Client: The target is an Ig-like domain-containing protein from Clupeocephala.

Target sequence: MKKGRFWITPDPYHNDDNIQIGREVKISCQVEATPPEELIFSWLKNGRPLRSSERMVITQTDPDVAPGTTNLDIIDLKFTDFGTYTCVASLKNGGIPEISIDVNISSTTVPPNLTVPREKSPLVTQEGDTVDLQCLVSGKPKPIILWSRSDKEAPMPDGNMLSESYDGVLRIVNVSREMTGTYRCQTSQYNGFNVKPREATVELIVQCK

Starting minibinder: MSEEISEEVREALREFEEEAREEFGANITVRVKPKGSSSDHTIRIILGLEINGKELKKEIELKF

Predicted starting complex, target first:
Amino acid sequence: MKKGRFWITPDPYHNDDNIQIGREVKISCQVEATPPEELIFSWLKNGRPLRSSERMVITQTDPDVAPGTTNLDIIDLKFTDFGTYTCVASLKNGGIPEISIDVNISSTTVPPNLTVPREKSPLVTQEGDTVDLQCLVSGKPKPIILWSRSDKEAPMPDGNMLSESYDGVLRIVNVSREMTGTYRCQTSQYNGFNVKPREATVELIVQCK
Amino acid sequence: MSEEISEEVREALREFEEEAREEFGANITVRVKPKGSSSDHTIRIILGLEINGKELKKEIELKF
């Protein structure tokens, strides 16, 4: 007979409302000049010359398709790629002024953070109850949360050493006295932010009767 | 001392920035800096931004 089992209700994963890490971004500059073969293009990143690489590919479009067009492809976007990209155009003979176009790409991602409301720790409950431990989670994309025991090397009530949560809630059904202790929530996913993983703790106290 | 780009160009750039935010959730800022004195030349510039196969383009006209 299953007693004290708990389950995690994953929140729907969503990350569609920002520039996505790992995606391709292309910036194009086309200048209508006569003659277009006299155009000179260069690219800058944060004011410094940018050269083609495996992830930063500079090309010119076929003149028969789009004359006077230069392209910068940023492949496998990383957080270190955010910044100002400049397309610089001029003519060899000096027939037009030098034109600089700055495109600043900034992150809409928010580093993950976890907090525990004061009223949610310590949680005091009675043996046999159902209890929800809660970490408030923020971040874009929304992080996956891992729950574990922090006060001892013991499995979670479901038998696993780590329990996943997408909404920051760990529900424990039919609590028992042995479940008293300190629980840790932490960001579970590899965070491409190159920042320290976040964590927080919740104290659970299960009383007799 | 005044800016070298017209209000029409500034409006076009603001529209491009807004479209990038609406279509991609992208925060971009575009500045165009023609370097030189004004003349009777007109140059058309087409800016493009493509993310995940979706493309935005904006044409601007500069006068020198």
């Amino acid at each position: 007979m299953k007693k004290g089992r708990f389950w995690i209700t994953p929140d729907p994963y969503h990350n569609d409302d920002n520039i996505q890490i790992g995606r391709e971004v292309k910036i194009s500059c086309q200048v209508e000049a006569t003659p277009p073969e006299e155009l000179i293009f260069s690219w800058l990143k944060n004011g410094r010359p940018l050269r083609s690489s495996e992830r930063m590919v500079i090309t010119q479009t076929d003149p028969d398709v789009a004359p006077g067009t230069t392209n910068l492809d940023i492949i496998d976007l990383k957080f270190t790629d955010f910044g100002t990209y400049t397309c610089v155009a001029s003519l060899k003979n000096g027939g037009i002024p030098e034109i600089s176009i700055d495109v600043n790409i900034s992150s809409t991602t928010v580093p993950p953070n976890l907090t525990v409301p004061r009223e949610k720790s310590p949680l005091v409950t009675q043996e046999g109850d159902t209890v929800d431990l809660q970490c408030l989670v923020s971040g874009k994309p929304k992080p996956i949360i891992l729950w574990s025991r922090s006060d001892k090397e013991a499995p979670m009530p479901d038998g696993n050493m780590l329990s996943e949560s997408y909404d920051g809630v760990l529900r424990i059904v039919n609590v028992s006295r042995e479940m008293t202790g300190t629980y840790r929530c932490q960001t579970s996913q590899y965070n491409g932010f190159n920042v320290k993983p976040r964590e927080a703790t919740v104290e659970l106290i299960v009383q007799c009767k | 001392m005044s800016e070298e780009i017209s209000e029409e160009v500034r409006e076009a750039l603001r529209e491009f920035e807004e479209e990038a935010r609406e279509e991609f959730g992208a925060n971009i800022t575009v500045r165009v800096k023609p370097k030189g004195s004004s003349s009777d030349h007109t140059i058309r510039i087409i800016l493009g931004l493509e993310i995940n196969g979706k493309e935005l383009k904006k044409e601007i006209e500069l006068k020198f």

Consultant: Every structure and binding outcome here is a computed prediction; nothing has been measured.

Client: In the first trial, is R31L predicted to weaken or strengthen binding?

Consultant: Neither; predicted binding holds steady, so the starting design remains the running best. Binder position 31, in strand 1, hydrogen-bonds to target Asp102 through its backbone, which leucine does as well as arginine.

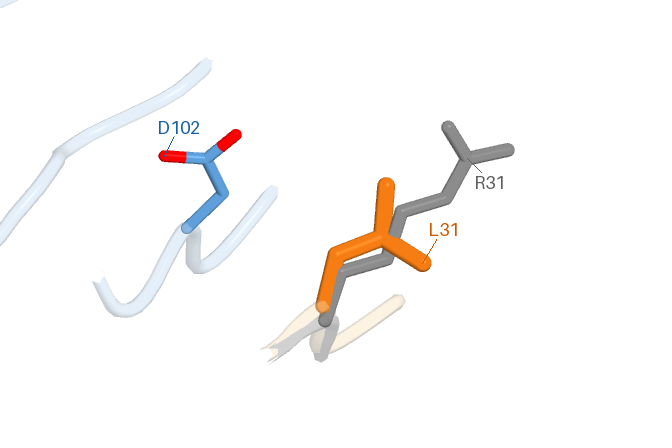
R31L beside Asp102, with the old side chain gray, the new one orange and the target blue. Each close-up shows one of several predicted models, with close polar atoms joined by dashes; the discussion ignores those that don't recur across predictions.

Client: Briefly, what is the expected effect of E50M?

Consultant: Essentially none, and it is not kept. In binder strand 2, Met50 preserves the backbone bond to target Lys26 and adds packing against it, to no apparent benefit.

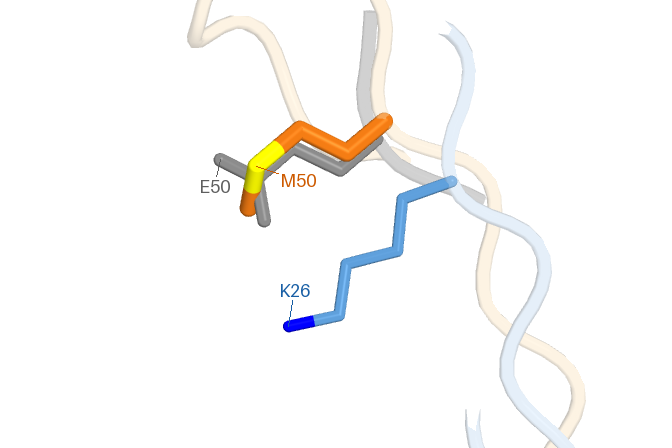
E50M beside target Lys26.

Client: Should E23K+A26L be considered a gain-of-binding variant?

Consultant: Yes, it gains predicted binding and becomes the running best. In a binder loop, Ala26 rests on target Ile19, whereas Leu26 reaches Gln20 and Ile105. Binder Phe24 and Ile51 also pick up contacts with Gln20. Position 23, in the binder's helix, has no lasting target contact either way. The larger hydrophobic side chain at 26 is the likelier cause, though neither mutation is tested alone.

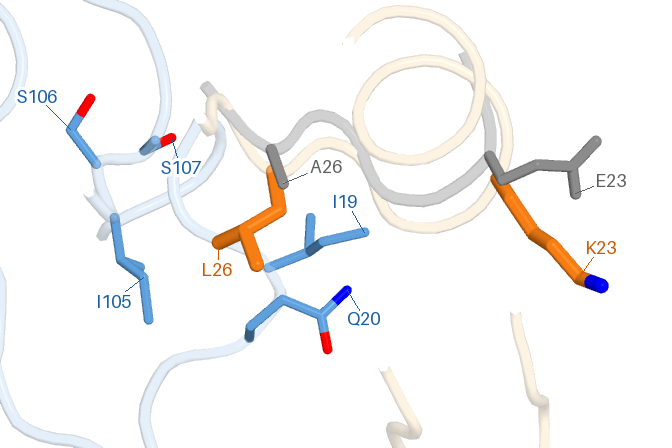
A26L and E23K, with target Ile19, Gln20 and Ile105.

Client: Does I28K+I51T weaken or strengthen predicted binding?

Consultant: It weakens it greatly and is discarded. Binder Ile28, in strand 1, grazes target Val103, Asn104 and Ile105, while Ile51, in strand 2, lies against Gln20 and Val25. The variant has no reliable binding arrangement. Placing charged or polar groups beside these largely hydrophobic surfaces is probably costly, but either mutation could be responsible.

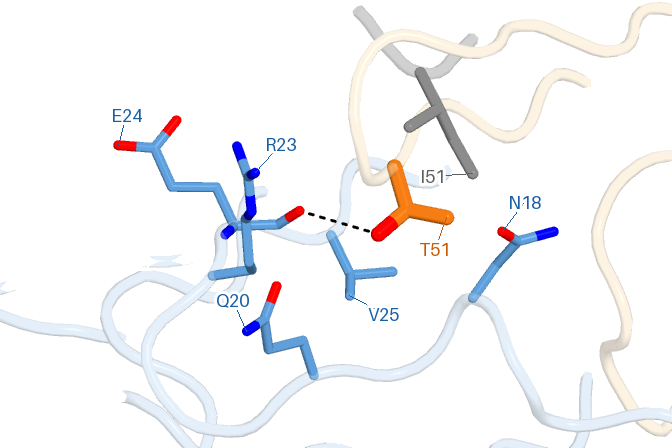
I51T near target Gln20, Arg23 and Val25.

Client: What effect should I expect from N52D?

Consultant: No appreciable change, so the running best stands. Binder loop residue Asn52 only brushes target Arg23 and Glu24. Asp52 forms a salt bridge with Arg23, perhaps worth little because water competes for both charges.

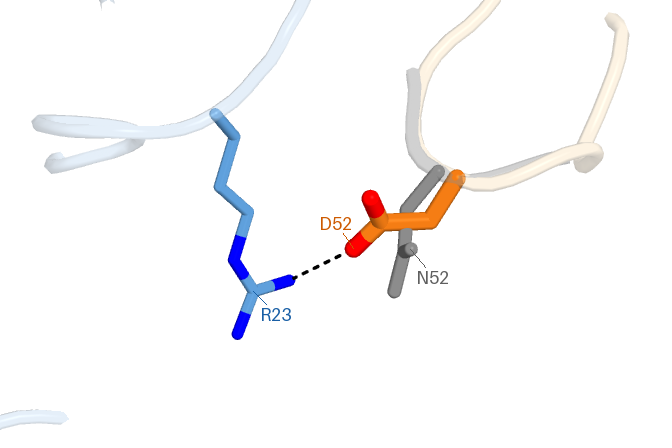
N52D beside target Arg23.

Client: Does S37L+I43L count as a gain in binding?

Consultant: No, it loses predicted binding and is dropped. Binder loop position 37 still just grazes target Pro97, and strand 2's Leu43 meets Ile96 and Ile99 as isoleucine does. Elsewhere, binder Ile45 loses target Ile99, and binder Phe24 and Leu26 lose Gln20. The fit may be disturbed, but the contacts do not say by which mutation.

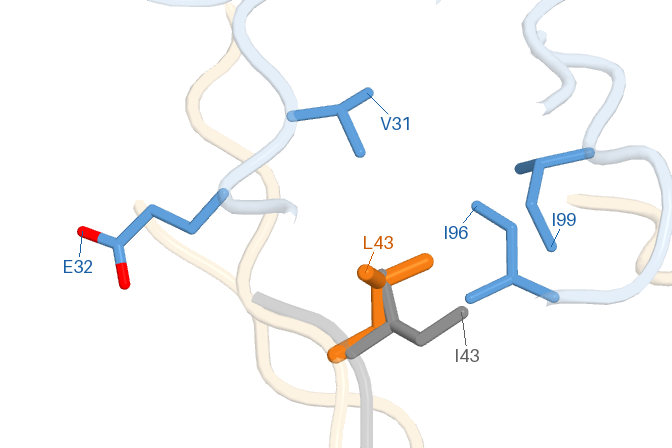
I43L with target Val31, Ile96 and Ile99.

Client: Is F24Y+N27H predicted to strengthen binding or weaken it?

Consultant: To weaken it, so it is rejected. In the binder's helix, Phe24 makes a backbone hydrogen bond to target Gln20; Tyr24 merely skims that region. His27, in binder strand 1, retains the backbone pairing with target Ser106 and adds another hydrogen bond there. The lost Gln20 bond may matter, though the mutations are not separated.

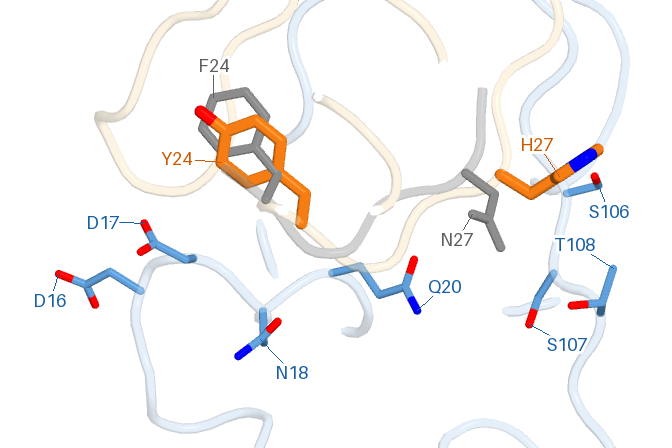
N27H and F24Y near target Asn18, Gln20 and Ser106.

Client: In short, what is T29Q+E50G expected to do?

Consultant: Leave binding about the same, and neither is kept. Binder positions 29 and 50 still pair with target Asn104 and Lys26, respectively. These strand contacts run between backbones, which probably explains why even removing the side chain at 50 is tolerated.

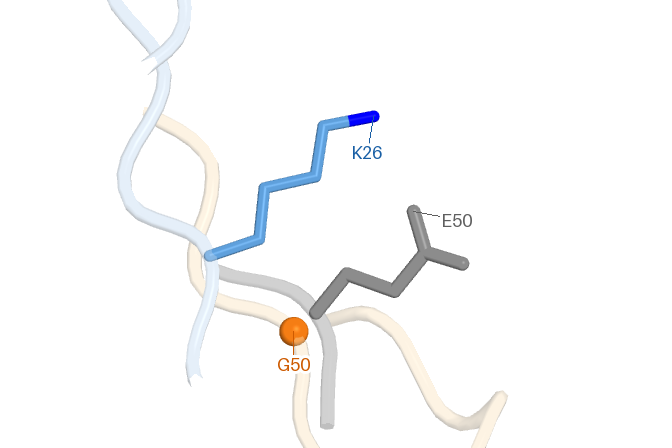
E50G beside target Lys26.

Client: Should I consider N27L a gain-of-binding variant?

Consultant: No, it is predicted to be neutral and is not adopted. Binder Leu27 keeps the backbone bond to target Ser106 and adds packing on Thr108. Asparagine's polar side chain therefore seems dispensable.

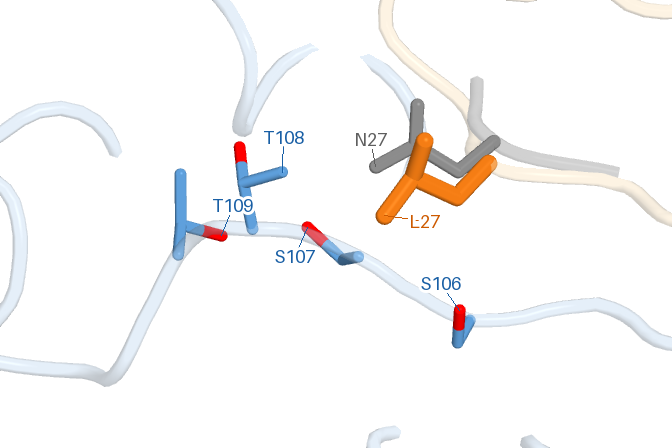
N27L with target Ser106, Ser107 and Thr108.

Client: Does modelled binding weaken or strengthen with V32S+E50Y?

Consultant: It weakens sharply, and both are discarded. Val32, in binder strand 1, sits against target Ile101, which the small, polar serine hardly reaches. The binder shifts, and Tyr50 pairs with target Glu24 instead of Lys26. Since position 50 tolerates methionine and glycine, I suspect the loss of valine, but tyrosine's bulk could also contribute.

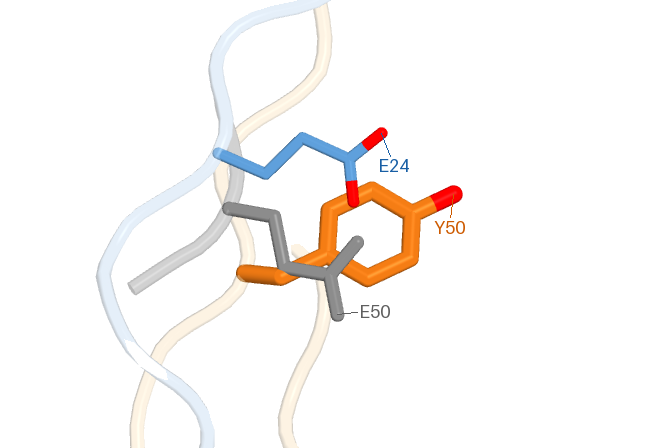
E50Y near target Glu24, with the old binder laid onto the new pose.

Client: What is the expected effect of S37K?

Consultant: Little or none; the running best stays. Binder Lys37 gives up serine's faint contact with target Pro97 and finds no stable partner, while neighbouring binder Ser38 settles against that proline.

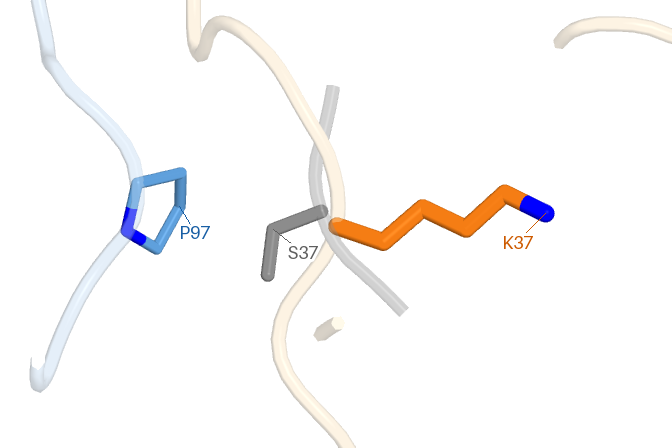
S37K near target Pro97.

Client: Would you class I45Y as gaining binding?

Consultant: No, it loses predicted binding and is set aside. Ile45, in binder strand 2, packs against target Ile99 and Ile101. Tyrosine trades Ile101 for Val31, the binder moves, and its Leu26 comes off target Gln20 and Ile105. The ring seems too bulky for this hydrophobic site.

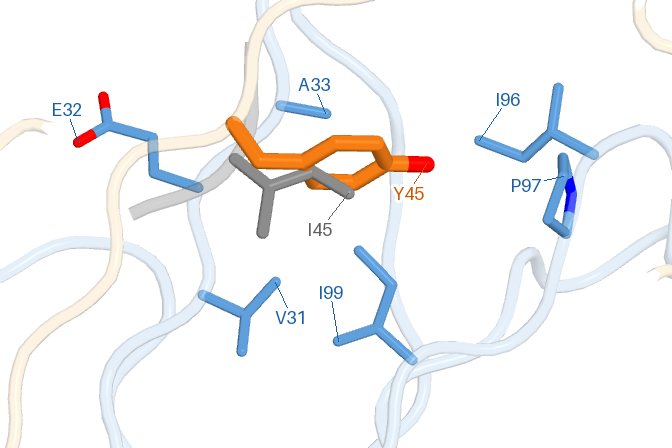
I45Y with target Val31, Ile96 and Ile99, the old binder laid onto the new pose.

Client: Is H41M expected to weaken or strengthen binding?

Consultant: To strengthen it, giving a new running best. Binder loop residue His41 scarcely contacts target Gly95, whereas Met41 packs on Glu37 and Pro97. Binder Thr42 gains a backbone bond to target Thr34, and binder Ile43 moves from Ile96 and Ile99 to Ala33. Flexible, nonpolar methionine plausibly fits against the proline and helps extend the strand pairing.

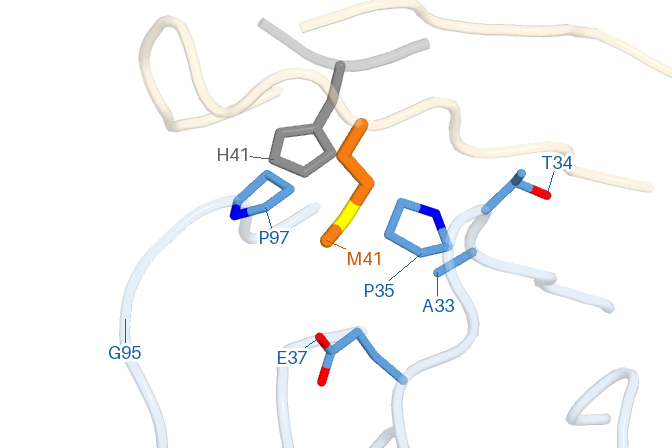
H41M with target Thr34, Glu37, Gly95 and Pro97.

Client: What is the short answer on I46F+F64D?

Consultant: It is expected to diminish binding and is not kept. Binder Phe46 preserves isoleucine's backbone bond and packing with target Gln30. At the binder's tail, Phe64 covers target Pro97 and Ile99, but Asp64 makes no lasting contact. Replacing that hydrophobic cover with a charge is the likelier cause, though it is not isolated.

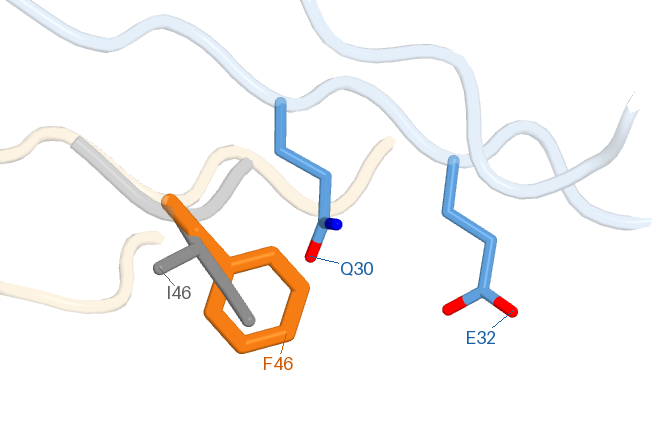
I46F beside target Gln30 and Glu32.

Client: Is D40N a gain-of-binding variant?

Consultant: No, predicted binding is neutral, and binder Asp40 stays. Either residue at this loop position only grazes target Thr34 and Pro35, so the charge seems unimportant.

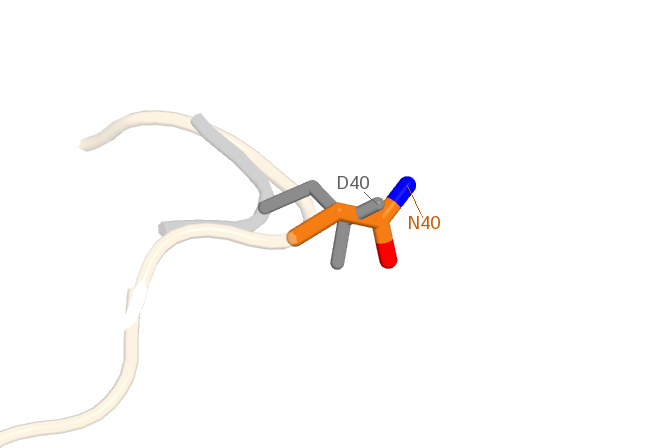
D40N, with no target residue close enough to be drawn.

Client: Does L26F+S37I weaken or strengthen binding in the predictions?

Consultant: It strengthens it and becomes the running best. Binder Phe26 keeps leucine's contacts with target Gln20 and Ile105 and extends to Arg23, Leu77 and Phe82, apparently filling a largely hydrophobic pocket. Binder Ile37 packs on target Pro97 and Ile99, where serine only brushes Ile96. Both add nonpolar contact, so I cannot apportion the credit.

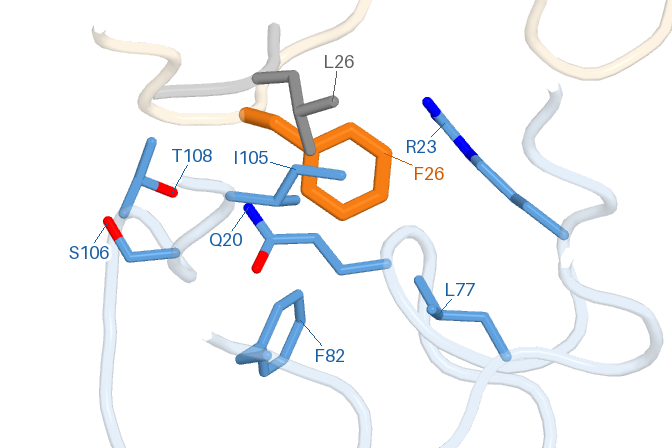
L26F among target Gln20, Arg23, Leu77, Phe82 and Ile105.

Client: What effect is expected from F26Y+T29I?

Consultant: Greatly diminished binding, so it is rejected. Binder Tyr26 holds none of phenylalanine's pocket contacts, and Ile29 loses threonine's backbone bond to target Asn104. The pocket may have no room or partner for a hydroxyl. Position 29 tolerates glutamine, but that does not clear isoleucine.

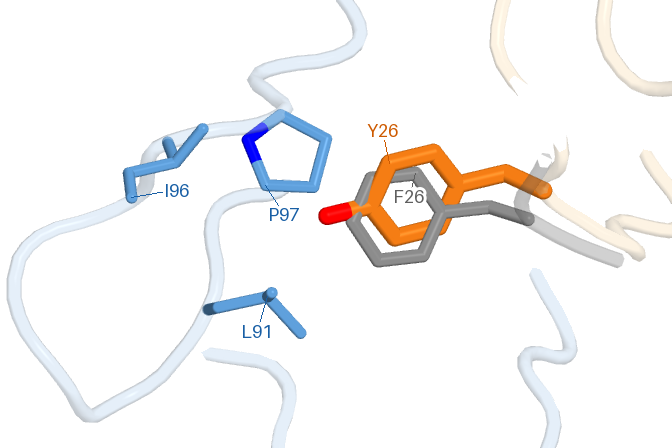
F26Y with target Leu91, Ile96 and Pro97, the old binder laid onto the new pose.

Client: Should V30Y+L49E be considered a gain in binding?

Consultant: No, the predicted loss is large, and it is dropped. Binder Val30, in strand 1, lightly contacts target Ile101 and Asp102; Leu49, in strand 2, skims Val25, Lys26 and Ile27. The variant yields no trustworthy complex. Added bulk or buried charge might disrupt the interface or the binder's own fold, but such slight contacts cannot settle it.

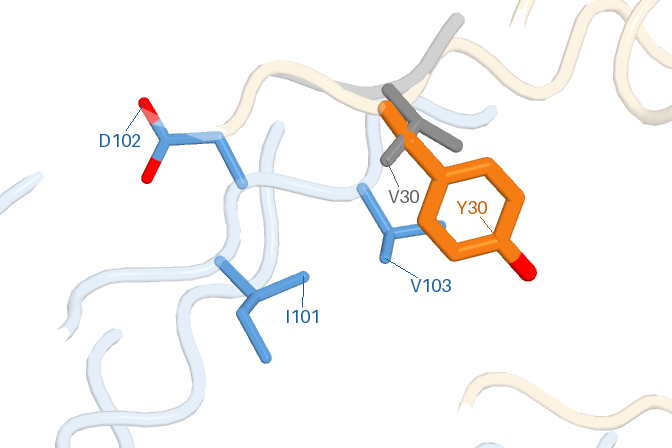
V30Y near target Ile101, Asp102 and Val103, the variant laid onto the earlier design's pose.

Client: Which design is best overall?

Consultant: The one carrying E23K+A26F+S37I+H41M. Its predicted binding is far better than the starting design's, with a confidently modelled interface.

Final sequence: MSEEISEEVREALREFEEEAREKFGFNITVRVKPKGISSDMTIRIILGLEINGKELKKEIELKF

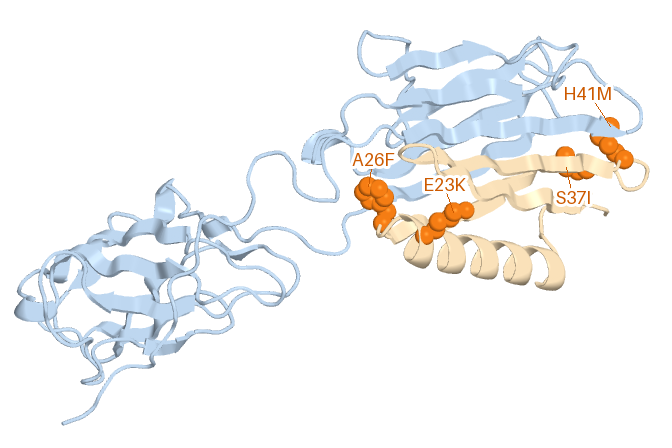
The final complex, with the target pale blue, the binder pale orange and the side chains that differ from the start as orange spheres.

Client: What does this target want from a binder?

Consultant: The predictions favor two strands paired with the target's backbone: binder residues 27 to 35 along target Ser106 to Glu98, and binder 42 to 52 along target Thr34 to Glu24. Binder positions 27, 29, 31 and 50 accept some quite different side chains, and an added salt bridge at 52 brings no clear gain.

Hydrophobic fit appears to matter more. The favored binder has phenylalanine at 26 against target Leu77, Phe82 and Ile105, methionine at 41 against Pro97, and isoleucine at 37 against Pro97 and Ile99. It keeps aliphatic residues at 28, 30, 32, 43, 45, 47, 49 and 51, and phenylalanine at 64.

The predictions argue against tyrosine at binder position 45. They also caution against tyrosine at 24, 26 or 30, and polar or charged residues at 28, 32, 49, 51 or 64, although that evidence comes only from paired mutations.